# Antibody substitutions against a MIP18 family-like domain-containing protein

The target, from Pseudomonadota: MIRAEAMSEPENATVCDSIRDALRMIIDPELGRNIVDLGLIYDVSVEDGGIAHVTMTTTTKGCPASEYLKEAVRNCVWYVPGVEYAEVRLTYEPAWTPDMMAG

The starting Fv, with each chain numbered sequentially: VH: EVQLVESGGGLVQPGGSLRLSCAASGFTLGDYRIHWVRQAPGKGLEWVAYILPVKDRLSYADSVKGRFTISADTSKNTAYLQMNSLRAEDTAVYYCARLPDYGLHEEDLKSNYWGQGTLVTVSS VL: DIQMTQSPSSLSASVGDRVTITCRASQSTSYGLAWYQQKPGKAPKLLIYSDDKLKSGVPSRFSGSRSGTDFTLTISSLQPEDFATYYCQQPGSYGRVTFGQGTKVEIK

Predicted starting complex, target first:
């Protein structure tokens, strides 16, 4: 059902929480765990107007899985309520280590 | 090839109604923000409304809110603009378009797809 | 909504002139600005997106820039085919687009 009016801007902190929740649906193909619990999401922020910024890494630098995961994150975040645009930055500074995993 | 084709324009009296259609080909209309933009004779561009079916989002310019209704039939790959309570100042060429906007794909930042336009004349 | 105030509304120039057109946003925005060229009877043609990025196929004499809430389109050396009307477009929050009122560039 198509809404009759543009949704009001939700609080940015609530949108960031929703982004992290949604990203738990993405499974790292190498380790078989979700990318949030693996510590692959370094930062999530949302600017006014719904521009989401996600900084992420992968366990292995520079392979095709990195591009796949980056696109999966971008798609996932864009569908989160309150997100109008998703900008995803892949970084290896710092490099990922197993100590970054939840648990 | 991405194409947008408007239809449904014509001459109508003040207070009357028209329905414009925007038939899309070369892409799945329901996945993109489809805008209506109008241009009165000799005047500038004025944004009217958009619909984004996949996110259940739509919005209207204040000048048309309450009088115009945007909709889409994704099975026909077509968007519509129902225009009621028409006024002389609604006289314009109406375009449907995919514009530079913040969408799912990076290409959306540089989208530039416009129909040929359809003329709506509101005159006694 | 963010209003875009475009100036000048018209200008006269000669081939080879440097032409500058400005849009000012009514408040700060993170959204990138687009610039269009429109000739009579035609739909607008995108020149610049994201403030300063050239659309494919657009000559390099066109450039865009941003300083705060001021956005500028520059044509470094005007060519005969550049006589047209120019519009800025701000994509706006949640897809609510705003256009500047236009700048008509006429031959002197």
């Amino acid at each position: 059902m198509i809404r009759a009016e543009a949704m009001s801007e939700p609080e940015n902190a609530t949108v960031c929480d929703s982004i992290r929740d949604a990203l738990r649906m993405i499974i790292d193909p190498e380790l078989g765990r979700n990318i949030v619990d693996l510590g692959l999401i370094y930062d999530v922020s949302v600017e006014d107007g719904g521009i989401a910024h996600v900084t992420m890494t992968t366990t292995t630098k520079g392979c095709p899985a990195s591009e796949y995961l980056k696109e999966a994150v971008r798609n996932c975040v864009w569908y989160v309520p309150g997100v109008e645009y998703a900008e995803v930055r892949l970084t290896y500074e710092p490099a990922w280590t197993p100590d970054m995993m939840a648990g | 090839e991405v194409q947008l084709v408007e239809s449904g324009g014509g001459l109508v009296q003040p207070g009357g109604s028209l329905r414009l259609s925007c038939a899309a080909s070369g892409f799945t209309l329901g996945d993109y923000r489809i805008h209506w933009v109008r241009q009165a004779p000799g005047k500038g561009l004025e944004w009217v409304a958009y619909i984004l079916p996949v996110k259940d989002r739509l919005s209207y310019a204040d000048s048309v809110k309450g009088r115009f209704t945007i909709s889409a039939d994704t099975s026909k790959n077509t968007a519509y603009l129902q225009m009621n309570s028409l006024r002389a100042e609604d006289t314009a060429v109406y375009y449907c378009a995919r514009l530079p906007d913040y969408g799912l794909h990076e290409e959306d930042l540089k989208s530039n797809y416009w129909g040929q336009g359809t003329l709506v004349t509101v005159s006694s | 909504d963010i209003q875009m105030t475009q100036s000048p509304s018209s200008l006269s120039a000669s081939v080879g002139d440097r032409v500058t057109i400005t849009c000012r946003a009514s408040q700060s925005t993170s959204y990138g600005l687009a610039w269009y060229q429109q000739k009579p009877g035609k739909a607008p043609k995108l020149l610049i997106y994201s403030d300063d990025k050239l659309k494919s196929g657009v000559p390099s004499r066109f450039s865009g820039s941003r300083s705060g809430t001021d956005f500028t389109l520059t044509i470094s050396s005007l060519q005969p085919e550049d006589f047209a009307t120019y519009y800025c477009q701000q994509p706006g929050s949640y897809g609510r687009v705003t256009f500047g009122q236009g700048t008509k560039v006429e031959i002197k």

All structures and binding effects here are computed predictions, not measurements.

## Trial 1: VH aspartate 56 to tyrosine, leucine 109 to proline

How do these CDR-H2 and CDR-H3 substitutions affect the starting design?

Prediction: They are expected to help, and the variant becomes the template. Asp56 grazes target Met1 and Arg3, whereas Tyr56 brushes Ile2. Pro109 loses leucine's faint touch on target Tyr85. These marginal contacts do not explain the gain.

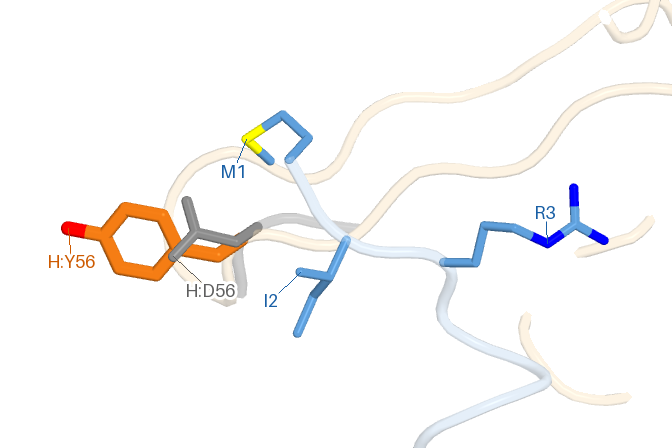
VH aspartate 56 to tyrosine beside target Met1, Ile2 and Arg3, with the old side chain gray, the new orange and the target blue. In every panel, a dashed line is a polar contact in that particular model; only those that persist from model to model count as bonds in the text.

## Trial 2: VH tyrosine 102 to aspartate; VL tyrosine 31 to phenylalanine

What follows from replacing tyrosines in CDR-H3 and CDR-L1?

Prediction: Binding is predicted to weaken, so the template stays. Asp102 loses tyrosine's packing on target Tyr85, and the pose shifts. Phe31, lacking a hydroxyl, gives up a hydrogen bond to target Gly49 but lies against Ile51 and Tyr85.

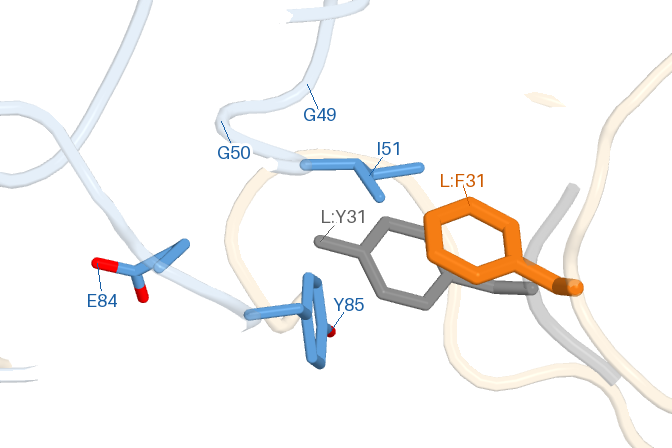
VL tyrosine 31 to phenylalanine near target Gly49, Ile51 and Tyr85.

## Trial 3: VH proline 109 to valine; VL tyrosine 31 to phenylalanine

How does Phe31 fare with a different partner?

Prediction: This pair is predicted to improve binding and is kept. Phe31 again trades its Gly49 contact for target Tyr85, suggesting that a nonpolar ring suits the Ile51–Tyr85 patch. Neither residue at VH 109 makes steady contact. VH Arg33 and Tyr50 gain hydrogen bonds to target Glu84.

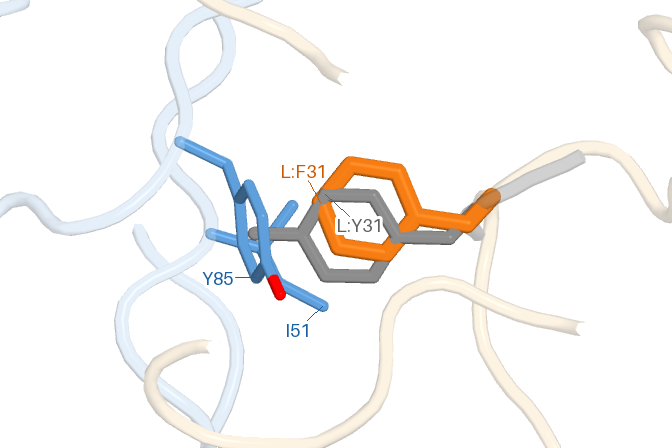
VL tyrosine 31 to phenylalanine by target Ile51 and Tyr85, with the old binder overlaid on the new pose.

## Trial 4: VH lysine 55 to leucine; VL glycine 92 to leucine, serine 93 to threonine

What do these CDR-H2 and CDR-L3 substitutions do?

Prediction: They are expected to hurt badly and are dropped. No reliable pose emerges. Leucine cannot reproduce Lys55's hydrogen bonds to the backbone of target Trp78 and Val83. It may also crowd position 92, where glycine's backbone bonds to target Tyr85.

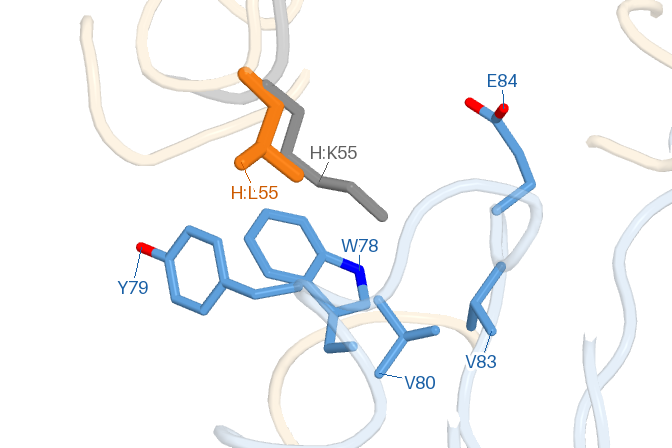
VH lysine 55 to leucine, overlaid on the earlier pose, near target Trp78 and Val83.

## Trial 5: VH tyrosine 56 to glycine, aspartate 101 to serine

What happens with smaller residues in CDR-H2 and CDR-H3?

Prediction: The pair is predicted to impair binding sharply, leaving the template unchanged. Tyr56's packing on target Ile2 disappears, as does Asp101's light touch on Tyr85. VH Arg33 and Tyr50 also lose hydrogen bonds to target Glu84. Glycine may loosen CDR-H2.

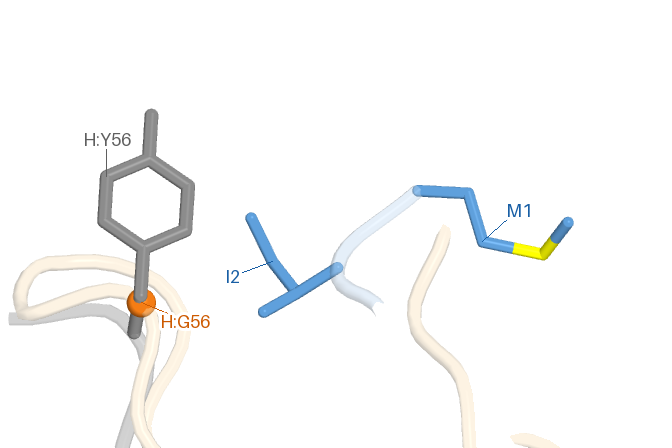
VH tyrosine 56 to glycine beside target Met1 and Ile2.

## Trial 6: VH glycine 103 to aspartate; VL serine 30 to asparagine, tyrosine 94 to isoleucine

How does the interface respond across three loops?

Prediction: Binding is predicted to weaken greatly, and the variant is discarded. Its pose is uncertain. In the template, Ser30 hydrogen-bonds to target Glu47 and His53, Tyr94 covers Gly49 and Glu84, and Gly103 skims Arg74 and Trp78. Any of the three substitutions could disturb the fit.

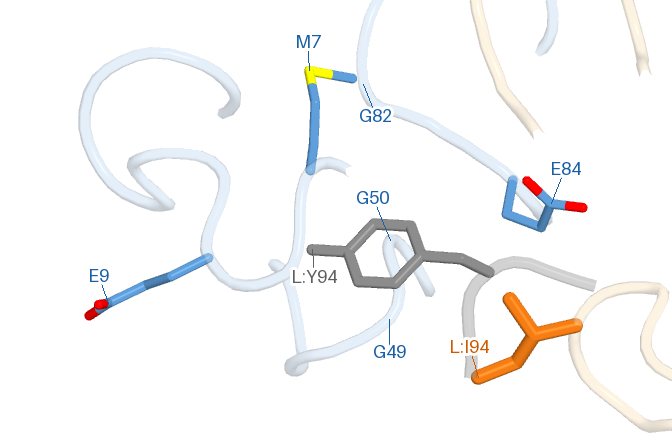
VL tyrosine 94 to isoleucine near target Glu9, Gly49 and Glu84.

## Trial 7: VH valine 54 to leucine, histidine 105 to tyrosine

What does extra bulk do beside the target's helical residues?

Prediction: It is expected to hurt, so the template stands. Leu54 meets target Trp78 and Tyr79 just as valine does, but neighboring VH Lys55 loses contact with Tyr79, perhaps through crowding. Tyr105, like histidine, only grazes target Arg74.

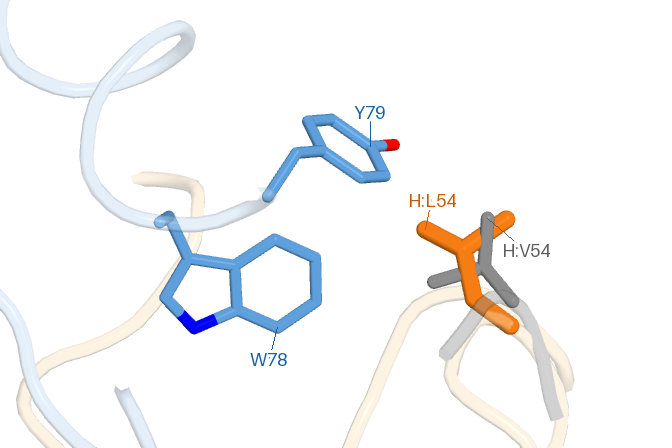
VH valine 54 to leucine beside target Trp78 and Tyr79.

## Trial 8: VH arginine 57 to serine, leucine 58 to threonine

What comes of two small hydroxyl side chains in CDR-H2?

Prediction: Together they are predicted to strengthen binding, giving a new template. Ser57 replaces arginine's salt bridge to target Glu84 with a hydrogen bond, and Thr58 touches Ala4 more lightly than leucine. Elsewhere, VH Arg33 loses its Glu84 salt bridge but gains packing on target Tyr85, as VH Leu104 does on Asn75 and VL Ser30 on Ile51. Better overall seating may outweigh the lost ion pairs.

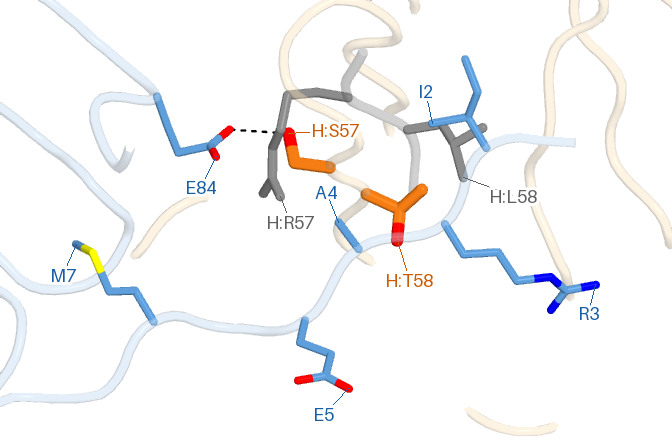
VH arginine 57 to serine and leucine 58 to threonine near target Ala4, Met7 and Glu84.

## Trial 9: VH serine 57 to tyrosine, glutamate 106 to tyrosine

How do added rings in CDR-H2 and CDR-H3 fare?

Prediction: They are predicted to impair binding severely and are not kept. Tyr57 hydrogen-bonds to the backbone of target Gly82 and Val83 instead of to Glu84, and the pose shifts. Neutral Tyr106 still reaches target Arg74 but forfeits glutamate's salt bridges to it and Lys70, a plausible cost.

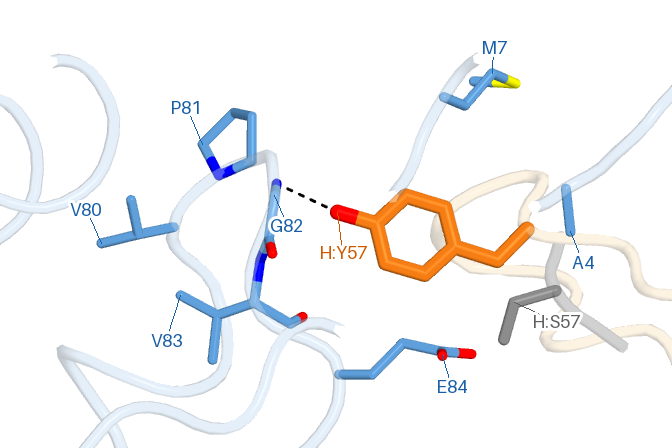
VH serine 57 to tyrosine near target Gly82, Val83 and Glu84.

## Trial 10: VH isoleucine 51 to tyrosine, lysine 55 to threonine

What is the effect of reshaping CDR-H2 this way?

Prediction: A large weakening of binding is predicted, so the template remains. The model finds no dependable pose. Threonine is probably too short for Lys55's bonds to target Trp78 and Val83. Ile51 has no lasting target contact, but tyrosine there could distort the loop.

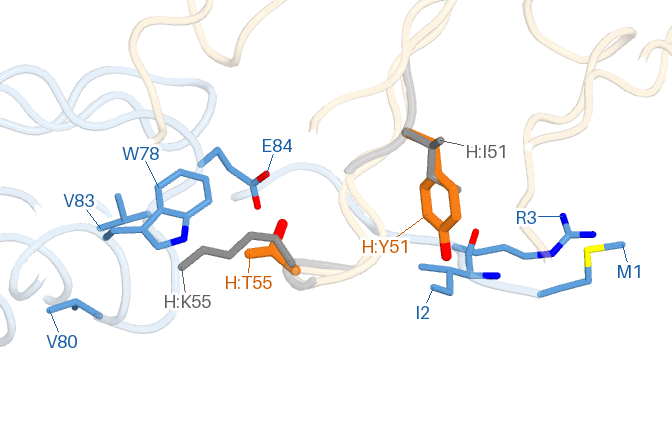
VH lysine 55 to threonine and isoleucine 51 to tyrosine, overlaid on the earlier pose, near target Trp78 and Val83.

## Trial 11: VH arginine 33 to phenylalanine; VL serine 30 to phenylalanine

What does phenylalanine do in CDR-H1 and CDR-L1?

Prediction: The pair is expected to hurt greatly and is set aside. Arg33's hydrogen bond to target Glu84 and Ser30's to Glu47 vanish. The Fv docks differently, with Phe33 on target Tyr79 and Phe30 on Pro29, Tyr68 and Leu69. The polar contacts may therefore help set its orientation.

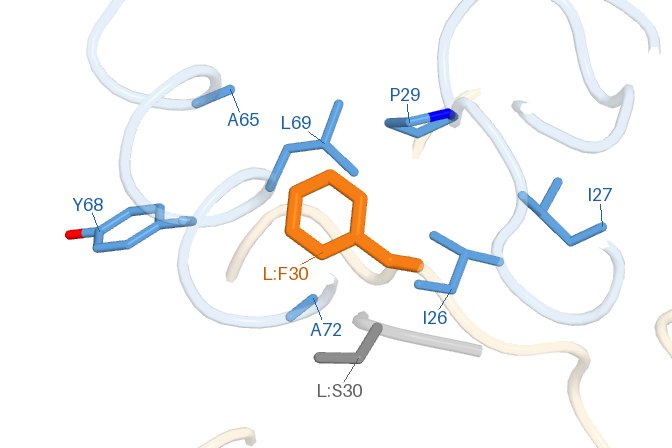
VL serine 30 to phenylalanine near target Pro29, Tyr68 and Leu69, with the old binder overlaid on the new pose.

## Trial 12: VH tyrosine 102 to methionine; VL glycine 92 to methionine, tyrosine 94 to phenylalanine

How do nonpolar replacements in CDR-H3 and CDR-L3 behave?

Prediction: These are predicted to weaken binding drastically and are dropped. The pose cannot be trusted. In the template, Tyr102 contacts target Ala86 and Glu87, while Gly92 and Tyr94 brush Ile51. Position 92 may lack room for a large side chain, though no trial tests it alone.

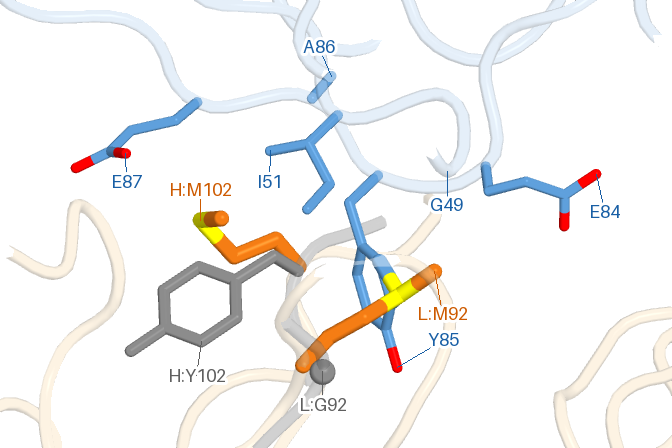
VH tyrosine 102 to methionine and VL glycine 92 to methionine near target Tyr85, Ala86 and Glu87.

## Trial 13: VH tyrosine 102 to aspartate, leucine 104 to proline, asparagine 112 to serine

What results from remodeling CDR-H3?

Prediction: The trio is predicted to improve binding and becomes the template. Pro104 keeps leucine's packing on target Trp78 and Tyr79 and adds a backbone hydrogen bond with Asn75, possibly by stiffening the loop. Asp102 leaves target Ala86 and Glu87 to graze Trp78, and position 112 stays clear. VH Asp31 gains hydrogen bonds to target Trp78 and Tyr79. Given trial 2, Asp102's effect may depend on its surroundings.

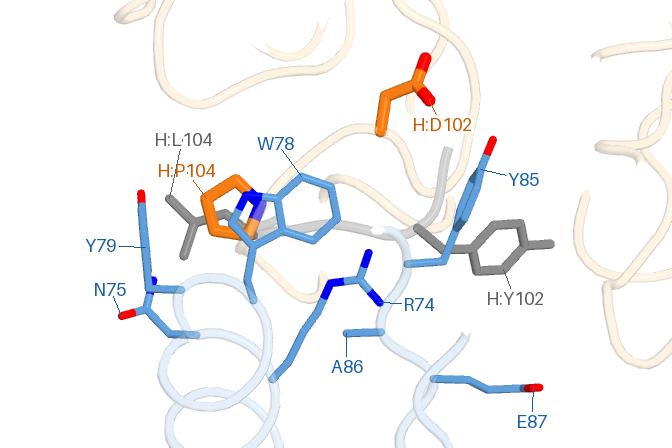
VH leucine 104 to proline and tyrosine 102 to aspartate near target Asn75, Trp78 and Tyr79.

## Trial 14: VH aspartate 31 to phenylalanine, proline 104 to tyrosine

What happens when CDR-H1 and CDR-H3 offer rings to the target's aromatic pair?

Prediction: They are expected to hurt severely, so the template holds. No credible pose is found. Phenylalanine cannot make Asp31's side-chain hydrogen bond to target Tyr79, and tyrosine may not fit where Pro104 nestles against Trp78 and Tyr79.

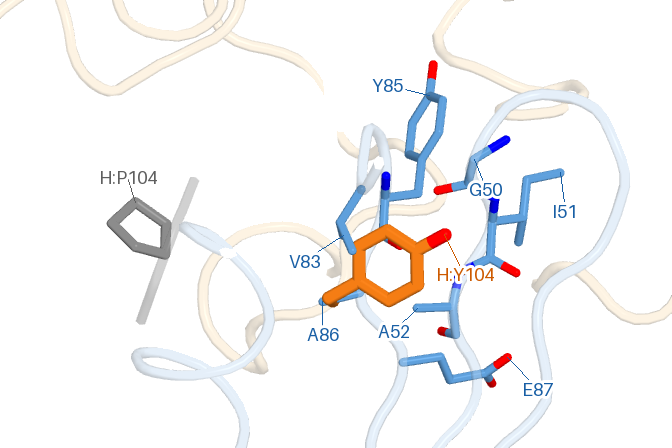
VH proline 104 to tyrosine, overlaid on the earlier pose, with target Ile51, Tyr85 and Glu87 drawn.

## Trial 15: VH glutamate 106 to glycine; VL proline 91 to leucine

How do these CDR-H3 and CDR-L3 substitutions compare with the template?

Prediction: They are predicted to impair binding and are not carried forward. Gly106 keeps a backbone bond to target Glu71 but loses the Lys70 salt bridge and side-chain packing, the likelier cost, since Leu91 rests on target Tyr85 as proline does.

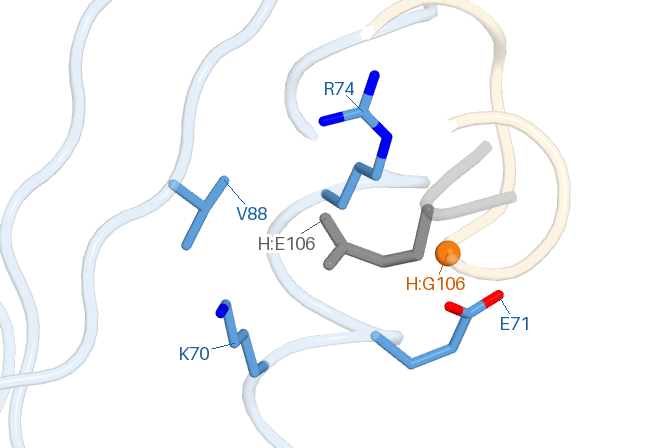
VH glutamate 106 to glycine near target Lys70, Glu71 and Arg74.

## The resulting design

The best design is that of trial 13, confidently modeled and predicted to bind far more strongly than the start. It carries VH Tyr56, Ser57, Thr58, Asp102, Pro104, Val109 and Ser112, plus VL Phe31.

Its sequence: VH: EVQLVESGGGLVQPGGSLRLSCAASGFTLGDYRIHWVRQAPGKGLEWVAYILPVKYSTSYADSVKGRFTISADTSKNTAYLQMNSLRAEDTAVYYCARLPDDGPHEEDVKSSYWGQGTLVTVSS VL: DIQMTQSPSSLSASVGDRVTITCRASQSTSFGLAWYQQKPGKAPKLLIYSDDKLKSGVPSRFSGSRSGTDFTLTISSLQPEDFATYYCQQPGSYGRVTFGQGTKVEIK

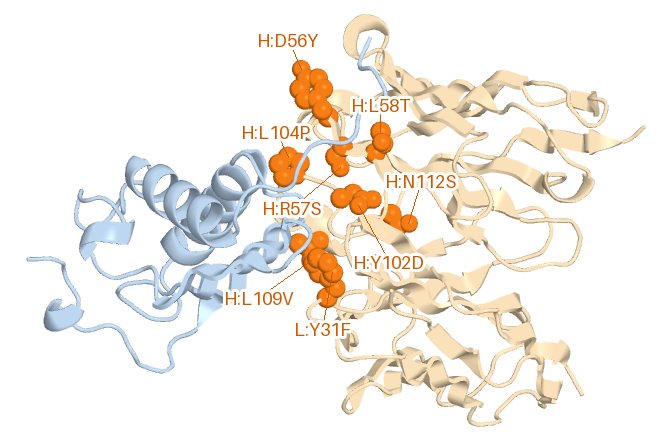
The final complex, with the target pale blue, the binder pale orange and the substituted side chains as orange spheres.

## What this target wants

At the target's helical Trp78 and Tyr79, the predictions favor nonpolar packing from VH Leu52, Val54 and Pro104, flanked by hydrogen bonds from VH Asp31 and the long Lys55. Target Lys70 suits an acid at VH 106. Along the strands, they favor a nonpolar ring at VL 31 for target Ile51 and Tyr85, and a small hydrogen-bond donor at VL 30 for Glu47. Target Glu84 pairs with VH Arg33 and Ser57, and Ile2 with VH Tyr56.

The predictions disfavor shortening VH Lys55, removing the charge at VH 106, enlarging VL Gly92, and placing rings at VH 31, 33, 57 or 104 or VL 30. Every trial combines substitutions, so these preferences remain inferences.